# Nanobody variants against a PqqD family protein

The target is a PqqD family protein from the Terrabacteria group.

Target sequence: MKIKKGFVLRDVAGRSVVVATGAAAKKFRGMIMLNDTGKEIWIRLQKGMDQEEIIRSMAEDYEVSEEKVTADVQSLIGQMQENGFLEE

Starting nanobody, numbered sequentially along the chain: QLQLVESGGGLVQPGGSLRLSCEASGFTFSTYAMYWYRQAPGKQRELVAFIYSDGSAIYADSVKGRFTISRDNAKNTVYLQMNSLRPEDTAIYYCAKLRVEDHITIRYWGKGTPVTVSS

Structure prediction before any mutation:
């Protein structure tokens, strides 16, 4: 799964914000704000990781259970799919 | 796709009135709170009012008693009745919808409708 082209992650005043540019801005007029967990999942999606790779990577990096990370990853991906931020 | 389309802005003299409309599509309008924000030149976008799905409303102190937010769920439309307008009400007015989840907050805006209050 891939994030659609044109979504750019930025830090604004200590908060993680995703802005739409180019073609994405034509279909999405808004602002996406991510907490630290959301940012880490977003970044891994941008690198092309699949869901299992993201879960394993975050569980290792933050020393948390794969069960907890799975819930967070599935919830965020579900929101991205529902709002049309993912390809296909 | 989600769309918010504002209308009804214009030029009005101090003390005058305007009624803004926002037509919504692409989501289940009747179950969401709806928001009006405004942004004056050189200033940050600020909350003006919002209305719950049941029709109860909350207002910024600066507009309380002068502005009324309402909704018509059958028309997927939210309104802002602005009375006793002042020059400081000059701004672009935006209709908005908010989605808040544990790790992501998504705020959606319309294109805005400009309001100018000037003698």
């Amino acid at each position: 799964m891939k994030i659609k082209k044109g979504f750019v992650l930025r830090d604004v005043a200590g908060r993680s914000v995703v802005v739409a540019t180019g073609a994405a801005a034509k279909k999405f007029r808004g602002m996406i704000m991510l907490n630290d967990t959301g940012k880490e999942i977003w970044i891994r999606l941008q690198k092309g990781m699949d869901q299992e790779e993201i879960i394993r990577s975050m569980a290792e990096d933050y020393e948390v259970s794969e069960e907890k990370v799975t819930a967070d990853v599935q919830s965020l991906i579900g929101q991205m799919q529902e709002n049309g931020f993912l390809e296909e | 796709q989600l769309q918010l389309v504002e209308s009804g802005g214009g030029l009005v003299q101090p003390g005058g009135s305007l009624r803004l409309s926002c037509e919504a599509s692409g989501f289940t309008f009747s179950t969401y709170a709806m928001y009006w924000y405004r942004q004056a030149p050189g200033k940050q976008r600020e909350l003006v009012a919002f209305i719950y799905s049941d029709g109860s409303a909350i207002y910024a102190d600066s507009v309380k008693g002068r502005f009324t937010i309402s909704r018509d769920n059958a028309k997927n439309t939210v309104y802002l009745q602005m009375n006793s307008l002042r020059p400081e009400d000059t701004a672009i007015y935006y209709c908005a919808k908010l989605r808040v989840e544990d790790h992501i907050t998504i705020r959606y805006w319309g294109k805005g409708t400009p309001v100018t209050v000037s003698s």

All structures and binding outcomes here are predictions from a modelled interface, and none has been measured.

## CDR3 against the target's helix and strand

Step 1 is R99G, in the nanobody's CDR3 loop, where Arg99 hydrogen bonds to the target's Gln79 and forms a salt bridge with its Glu82. The modelled interaction gets weaker, so the starting sequence remains the working design. The variant cannot be placed reliably on the target. One possibility is that glycine makes the loop too flexible.

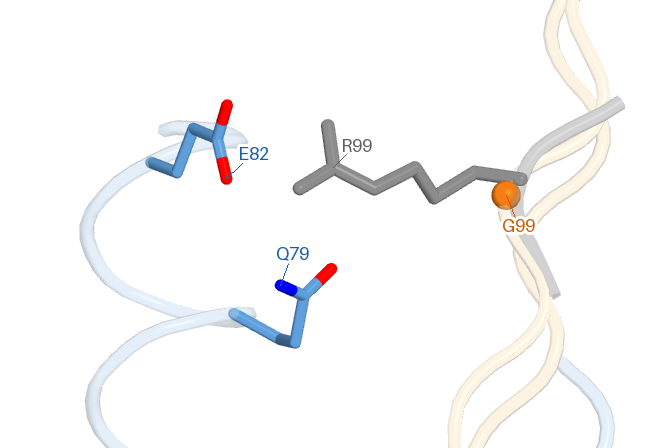
R99G beside target Gln79 and Glu82, with the old side chain in gray, the new one in orange and target residues in blue. Only one of the repeated predictions is pictured each time, with dashes for its possible hydrogen bonds; the text goes by what most predictions agree on, which may be fewer bonds.

Step 2, I106Q, changes an isoleucine that rests against Phe28, Asn83 and Phe85 of the target. This replacement is predicted to be deleterious. There is no trustworthy pose to inspect, but a polar amide is probably a poor substitute for hydrocarbon next to aromatic rings.

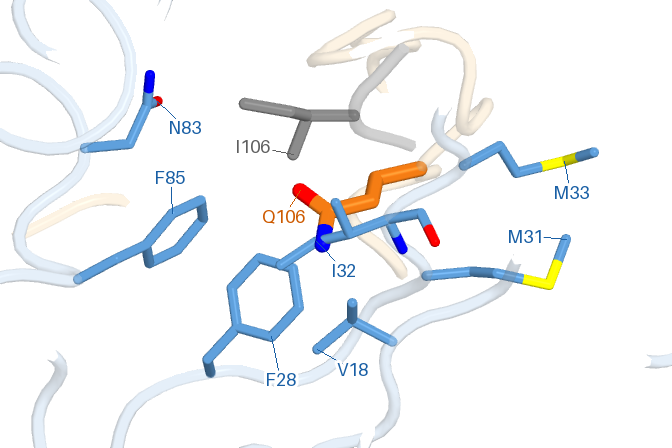
I106Q laid onto the earlier design's pose, near target Phe28, Ile32, Asn83 and Phe85.

Step 3 is R107F. The binder's Arg107 holds target Met31 only through a hydrogen bond between their backbones. The variant comes out ahead in the prediction and becomes the working design. Phe107 keeps that bond and lays its ring against target Met31 and Met33, while the binder's Trp109 also gains contact with Met31. Flexible, nonpolar methionines pair well with aromatic rings, and they plausibly prefer an uncharged neighbour to arginine.

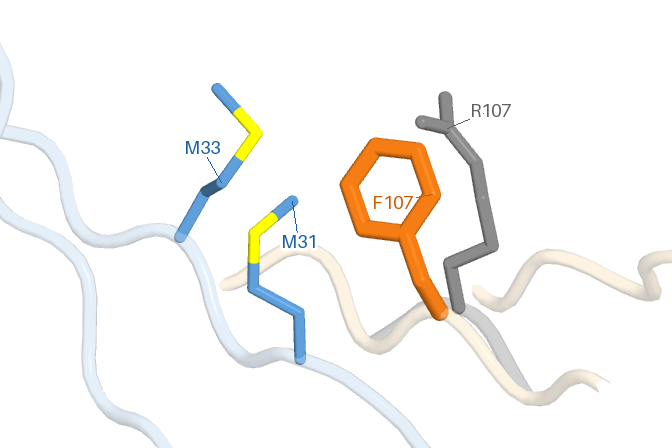
R107F with target Met31 and Met33.

In step 4, I104W enlarges a side chain that sits among the target's Ile32, Leu34, Leu76 and Gln79. The change is predicted to be neutral, and Ile104 stays. Tryptophan keeps those partners, reaches target Met80 and Phe85, and hydrogen bonds to Gln79. However, the binder's Ile106 loses touch with target Asn83 and Phe85, so the gains may be cancelled by losses next door.

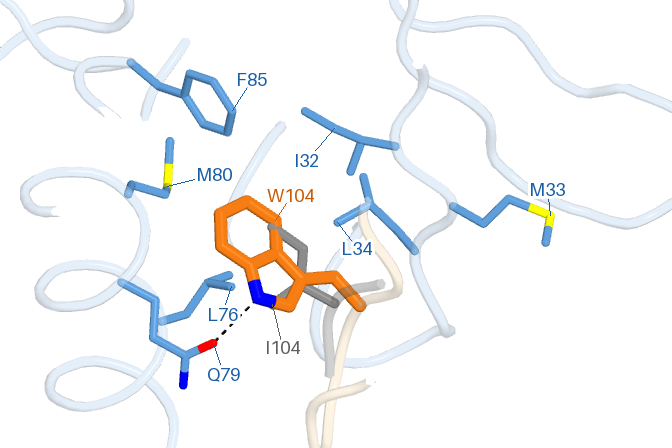
I104W among target Ile32, Leu34, Leu76, Gln79, Met80 and Phe85.

Step 5, F107Q, swaps the ring lying on target Met31 and Met33 for an amide. The modelled interaction is about as strong as before, and the working design keeps Phe107. Gln107 retains only the backbone bond, but the binder's Thr105 now leans on Met33. That may compensate, and it suggests that a long, uncharged side chain can serve here without being aromatic.

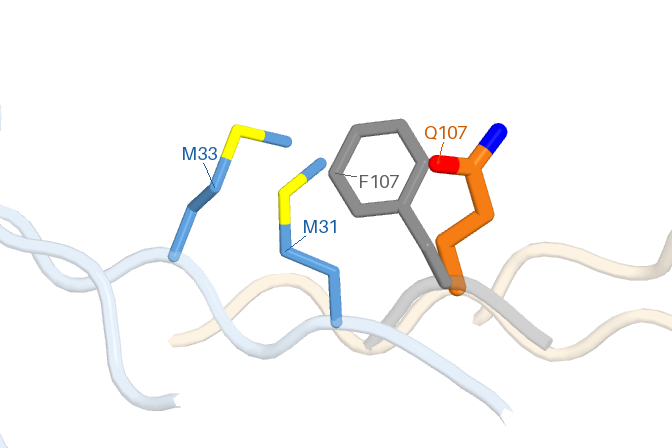
F107Q next to target Met31 and Met33.

## Binder positions 103 and 106, and the base of the loop

Step 6 is H103V. His103 pairs its backbone with target Asn35, hydrogen bonds to Asn35 and Asp72, and fits against both of them and Thr37. The variant comes out behind in the prediction. Valine preserves the backbone bond and the packing, and even reaches target Leu76, but loses the other hydrogen bonds, which is the likely cost. Contacts also shift elsewhere: for example, binder Tyr32 gains a hydrogen bond to target Glu82 as binder Arg99 loses its salt bridge there.

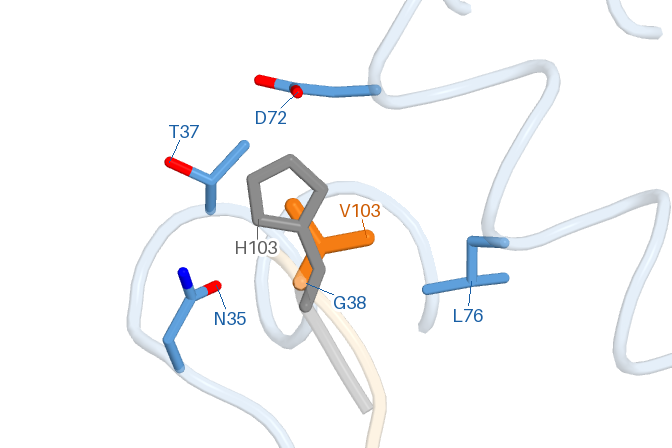
H103V with target Asn35, Thr37, Asp72 and Leu76.

Step 7, I106Y, puts an aromatic ring where isoleucine meets the target's Phe28, Asn83 and Phe85. It is predicted to be severely damaging. No dependable bound arrangement emerges, so the explanation is tentative: tyrosine may be too long and rigid for this space.

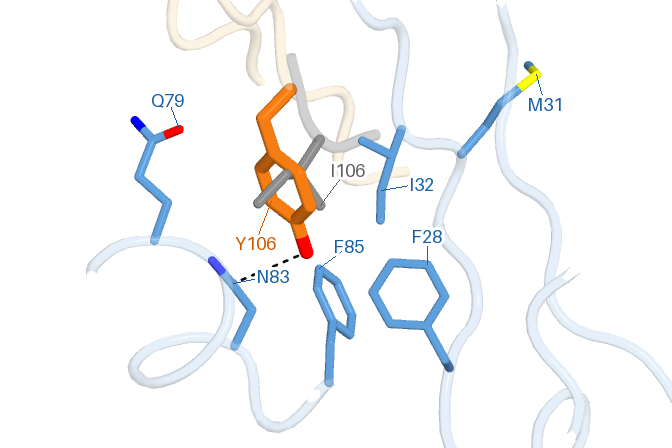
I106Y near target Phe28, Ile32, Asn83 and Phe85.

Step 8 tries I106L at the same spot, again replacing the isoleucine against target Phe28, Asn83 and Phe85. Leucine is predicted to be tolerated, with no clear gain, and is not carried forward. It keeps Phe85 and trades the other partners for target Ile32. Similar size and hydrophobicity probably make that an even exchange in this background.

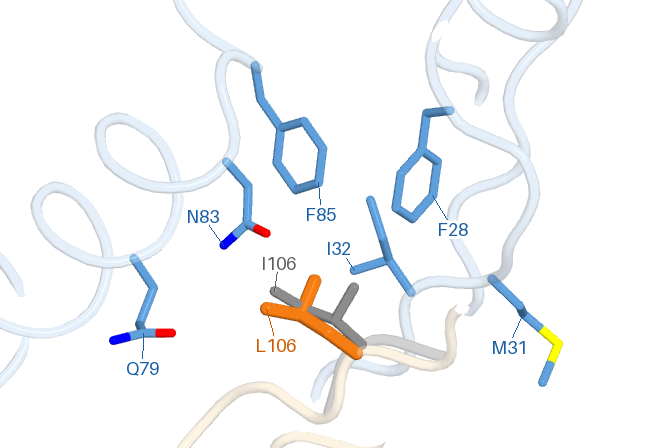
I106L near target Phe28, Ile32, Asn83 and Phe85.

Step 9, R99D, reverses the charge of an arginine that, in the working design, forms a salt bridge with target Glu82. The modelled interaction gets stronger, and Asp99 joins Phe107 in the working design. The aspartate only grazes target Asn83, so direct contacts do not explain the gain. Taken with the glycine result, this hints that position 99 matters through loop shape or overall charge, and that the salt bridge is dispensable.

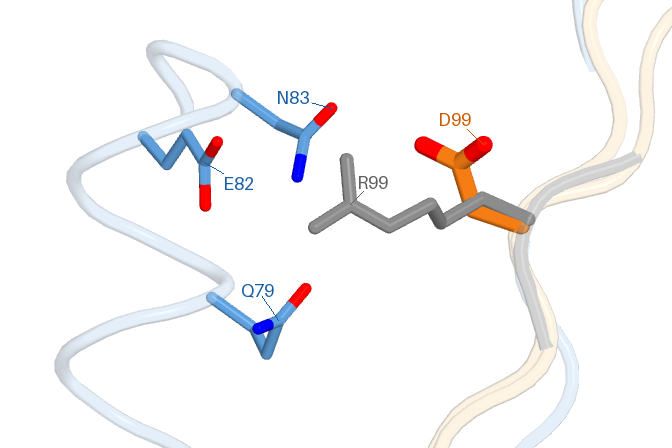
R99D with target Gln79, Glu82 and Asn83.

Step 10 repeats I106Y with Asp99 present, while Ile106 still contacts target Phe28, Asn83 and Phe85. The variant falls far behind in the prediction. This time there is a pose to read: Tyr106 touches target Ile32, Asn83 and Phe85 but not Phe28, and binder Ile104 loses contact with target Gln79. The ring seems to fit only by disturbing the surrounding packing.

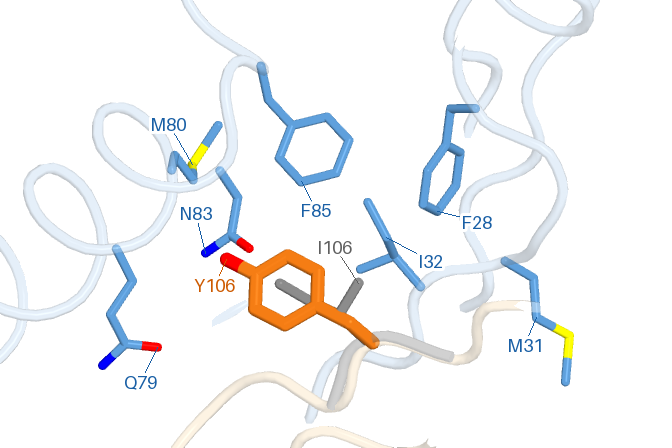
I106Y among target Phe28, Ile32, Gln79, Asn83 and Phe85.

## Along the paired backbones

Step 11, F107Y, adds a hydroxyl to the ring covering target Met31 and Met33. The prediction is essentially unchanged, so Phe107 stays. Tyrosine makes the same backbone bond and touches the same methionines, and its hydroxyl appears neither to find a partner nor to get in the way.

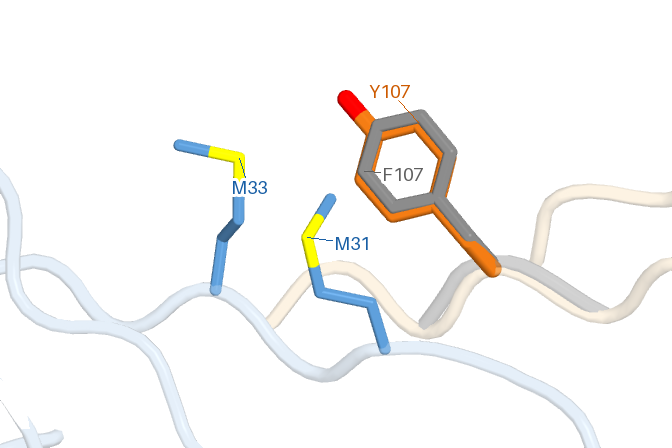
F107Y beside target Met31 and Met33.

In step 12, H103G replaces the histidine that hydrogen bonds to target Asn35 and Asp72 and lies against Thr37. The modelled interaction gets much weaker, and the variant's position on the target is uncertain. Valine at least kept the packing, whereas glycine offers no side chain and probably loosens the backbone as well.

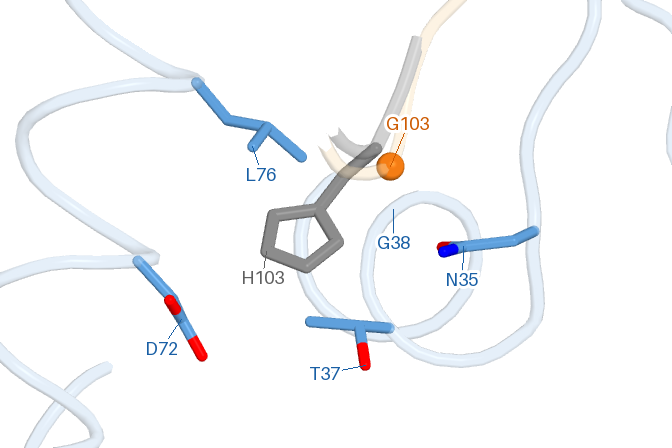
H103G with target Asn35, Thr37 and Asp72.

Step 13 is T105Y, at a threonine whose contact is a main-chain hydrogen bond with target Met33. The replacement is predicted to be damaging. Tyr105 keeps that bond and adds nothing of its own, while binder Ile106 picks up target Gln79. The contacts do not account for the loss, though the branched threonine may be better at holding this stretch in an extended, strand-like shape.

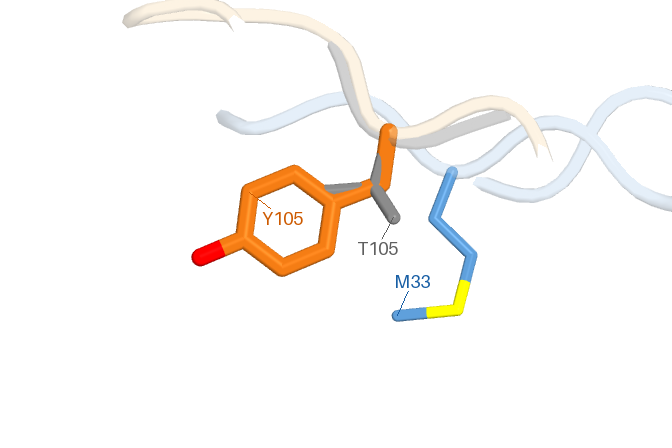
T105Y beside target Met33.

## Side chains facing the target's Gln79, methionines and phenylalanines

Step 14, E101Y, changes a glutamate that rests on Gln79 in the target's helix. It is predicted to be beneficial, and the working design now carries Asp99, Tyr101 and Phe107. Tyrosine touches the same Gln79, so no new partner explains the result. A broad ring may cover the glutamine better, or removing the charge may help.

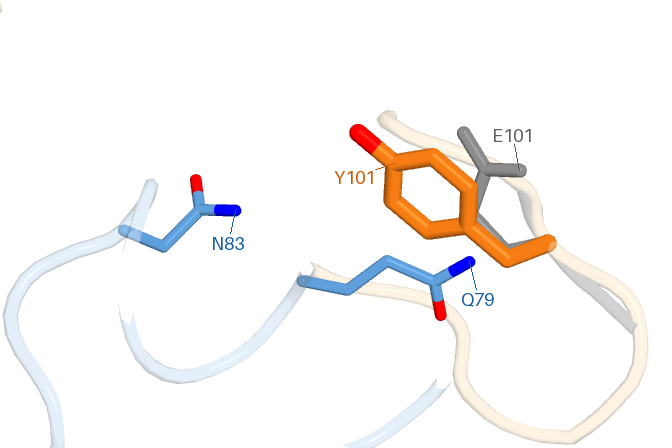
E101Y with target Gln79 and Asn83.

Step 15, F107S, puts a small polar residue in place of the ring on target Met31 and Met33. This one comes out behind in the prediction. Only the backbone bond to Met31 survives. Glutamine also lost the packing, but serine is shorter and brings no compensating contact from binder Thr105, which may explain the difference.

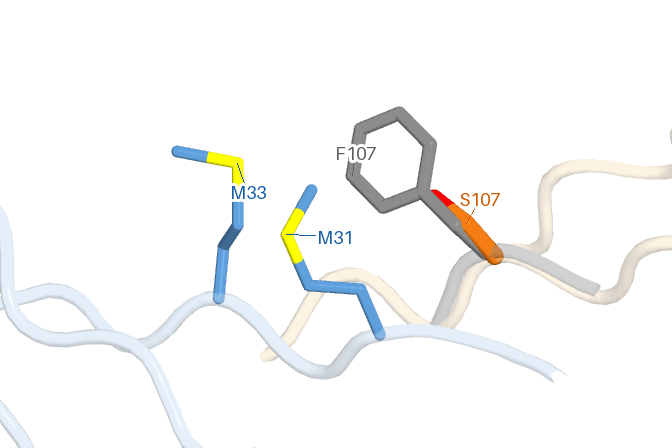
F107S next to target Met31 and Met33.

Step 16 revisits F107Y, now alongside Tyr101, with Phe107 still lying across target Met31 and Met33. The replacement is predicted to be neutral and is not kept. The backbone bond and methionine contacts persist, supporting the idea that the two rings are interchangeable here.

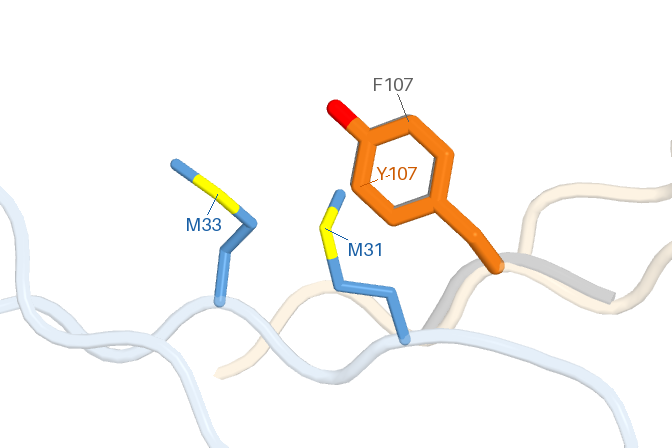
F107Y against target Met31 and Met33.

Step 17, Y101Q, exchanges the ring on target Gln79 for an uncharged side chain shaped much like the original glutamate. The modelled interaction weakens. Gln101 still touches Gln79, so the partner is unchanged. Since lacking a charge is not enough to match tyrosine, the ring's size or flat face probably contributes.

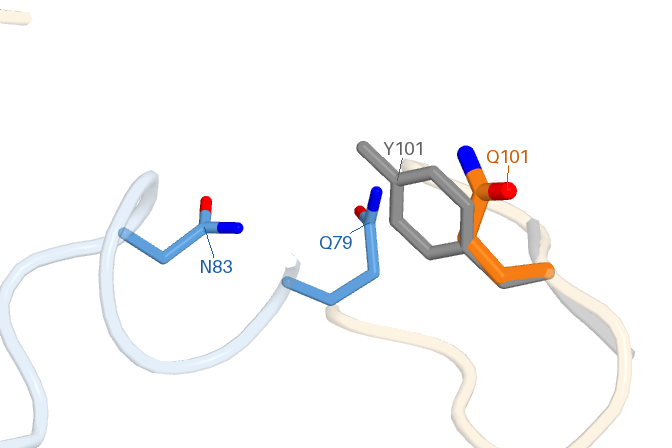
Y101Q with target Gln79 and Asn83.

Step 18, F107R, restores the starting residue where phenylalanine contacts target Met31 and Met33. The reversion is predicted to be deleterious. Arginine keeps the backbone bond and gives up the methionine packing, mirroring step 3. The preference for phenylalanine over arginine apparently holds after the changes at binder positions 99 and 101.

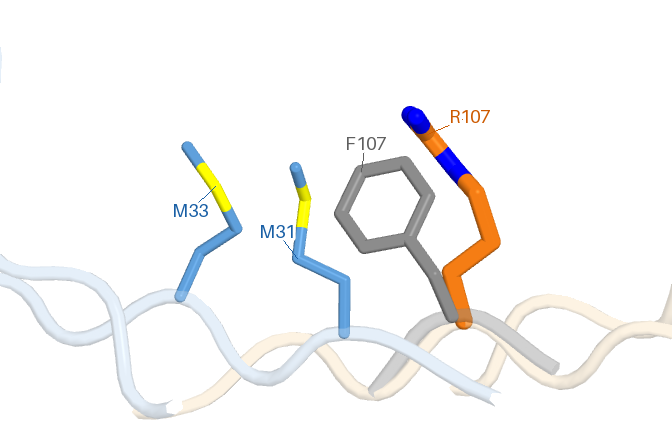
F107R beside target Met31 and Met33.

Step 19 returns to I106L, with isoleucine still set against target Phe28, Asn83 and Phe85. Leucine now comes out behind the working design in the prediction. It contacts target Ile32, Asn83 and Phe85 and misses Phe28. It also missed Phe28 in step 8 at no apparent cost, so that alone is not the explanation. The loop carrying Asp99 and Tyr101 may be less forgiving of altered branching.

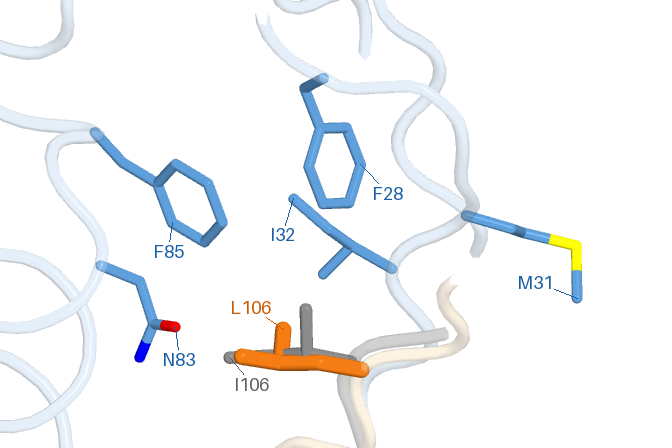
I106L among target Phe28, Ile32, Asn83 and Phe85.

## The whole interface

The best design in the series is the one from step 14, R99D+E101Y+R107F. It comes out far ahead of the start in the prediction, and its interface is modelled with confidence.

Final sequence: QLQLVESGGGLVQPGGSLRLSCEASGFTFSTYAMYWYRQAPGKQRELVAFIYSDGSAIYADSVKGRFTISRDNAKNTVYLQMNSLRPEDTAIYYCAKLDVYDHITIFYWGKGTPVTVSS

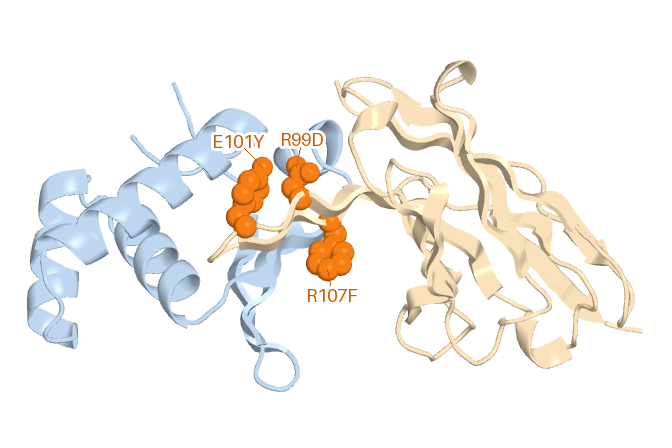
The final complex, with the target in pale blue, the binder in pale orange and the side chains of R99D+E101Y+R107F as orange spheres.

The predictions favor a binder that runs an extended CDR3 along the target's strand. The backbones of binder residues 103, 105 and 107 and framework Trp109 pair with target Asn35, Met33, Met31 and Arg29, respectively. Several variants keep their backbone bond and still lose predicted strength, so the side chains matter too.

Binder positions 103 and 106 look the most demanding. Position 103 favors histidine, which combines packing with hydrogen bonds to target Asn35 and Asp72. Position 106 favors a compact hydrophobic residue against target Phe28 and Phe85, with isoleucine more dependable than leucine. Position 104 accepts either isoleucine or tryptophan in the nonpolar patch between the target's strand and helix. Binder Tyr108, never varied, also contacts target Phe28 and Asn83.

At position 107, the predictions favor a sizeable uncharged residue beside the target's methionines: phenylalanine or tyrosine, with glutamine comparable in the one background tried. They also favor tyrosine at 101, threonine at 105 and, for reasons the contacts leave unclear, aspartate at 99.

The replacements to avoid most, by these predictions, are tyrosine at 106 and glycine at 103. Glycine at 99, glutamine at 101 or 106, valine at 103, tyrosine at 105, and serine or arginine at 107 also weaken the modelled interaction.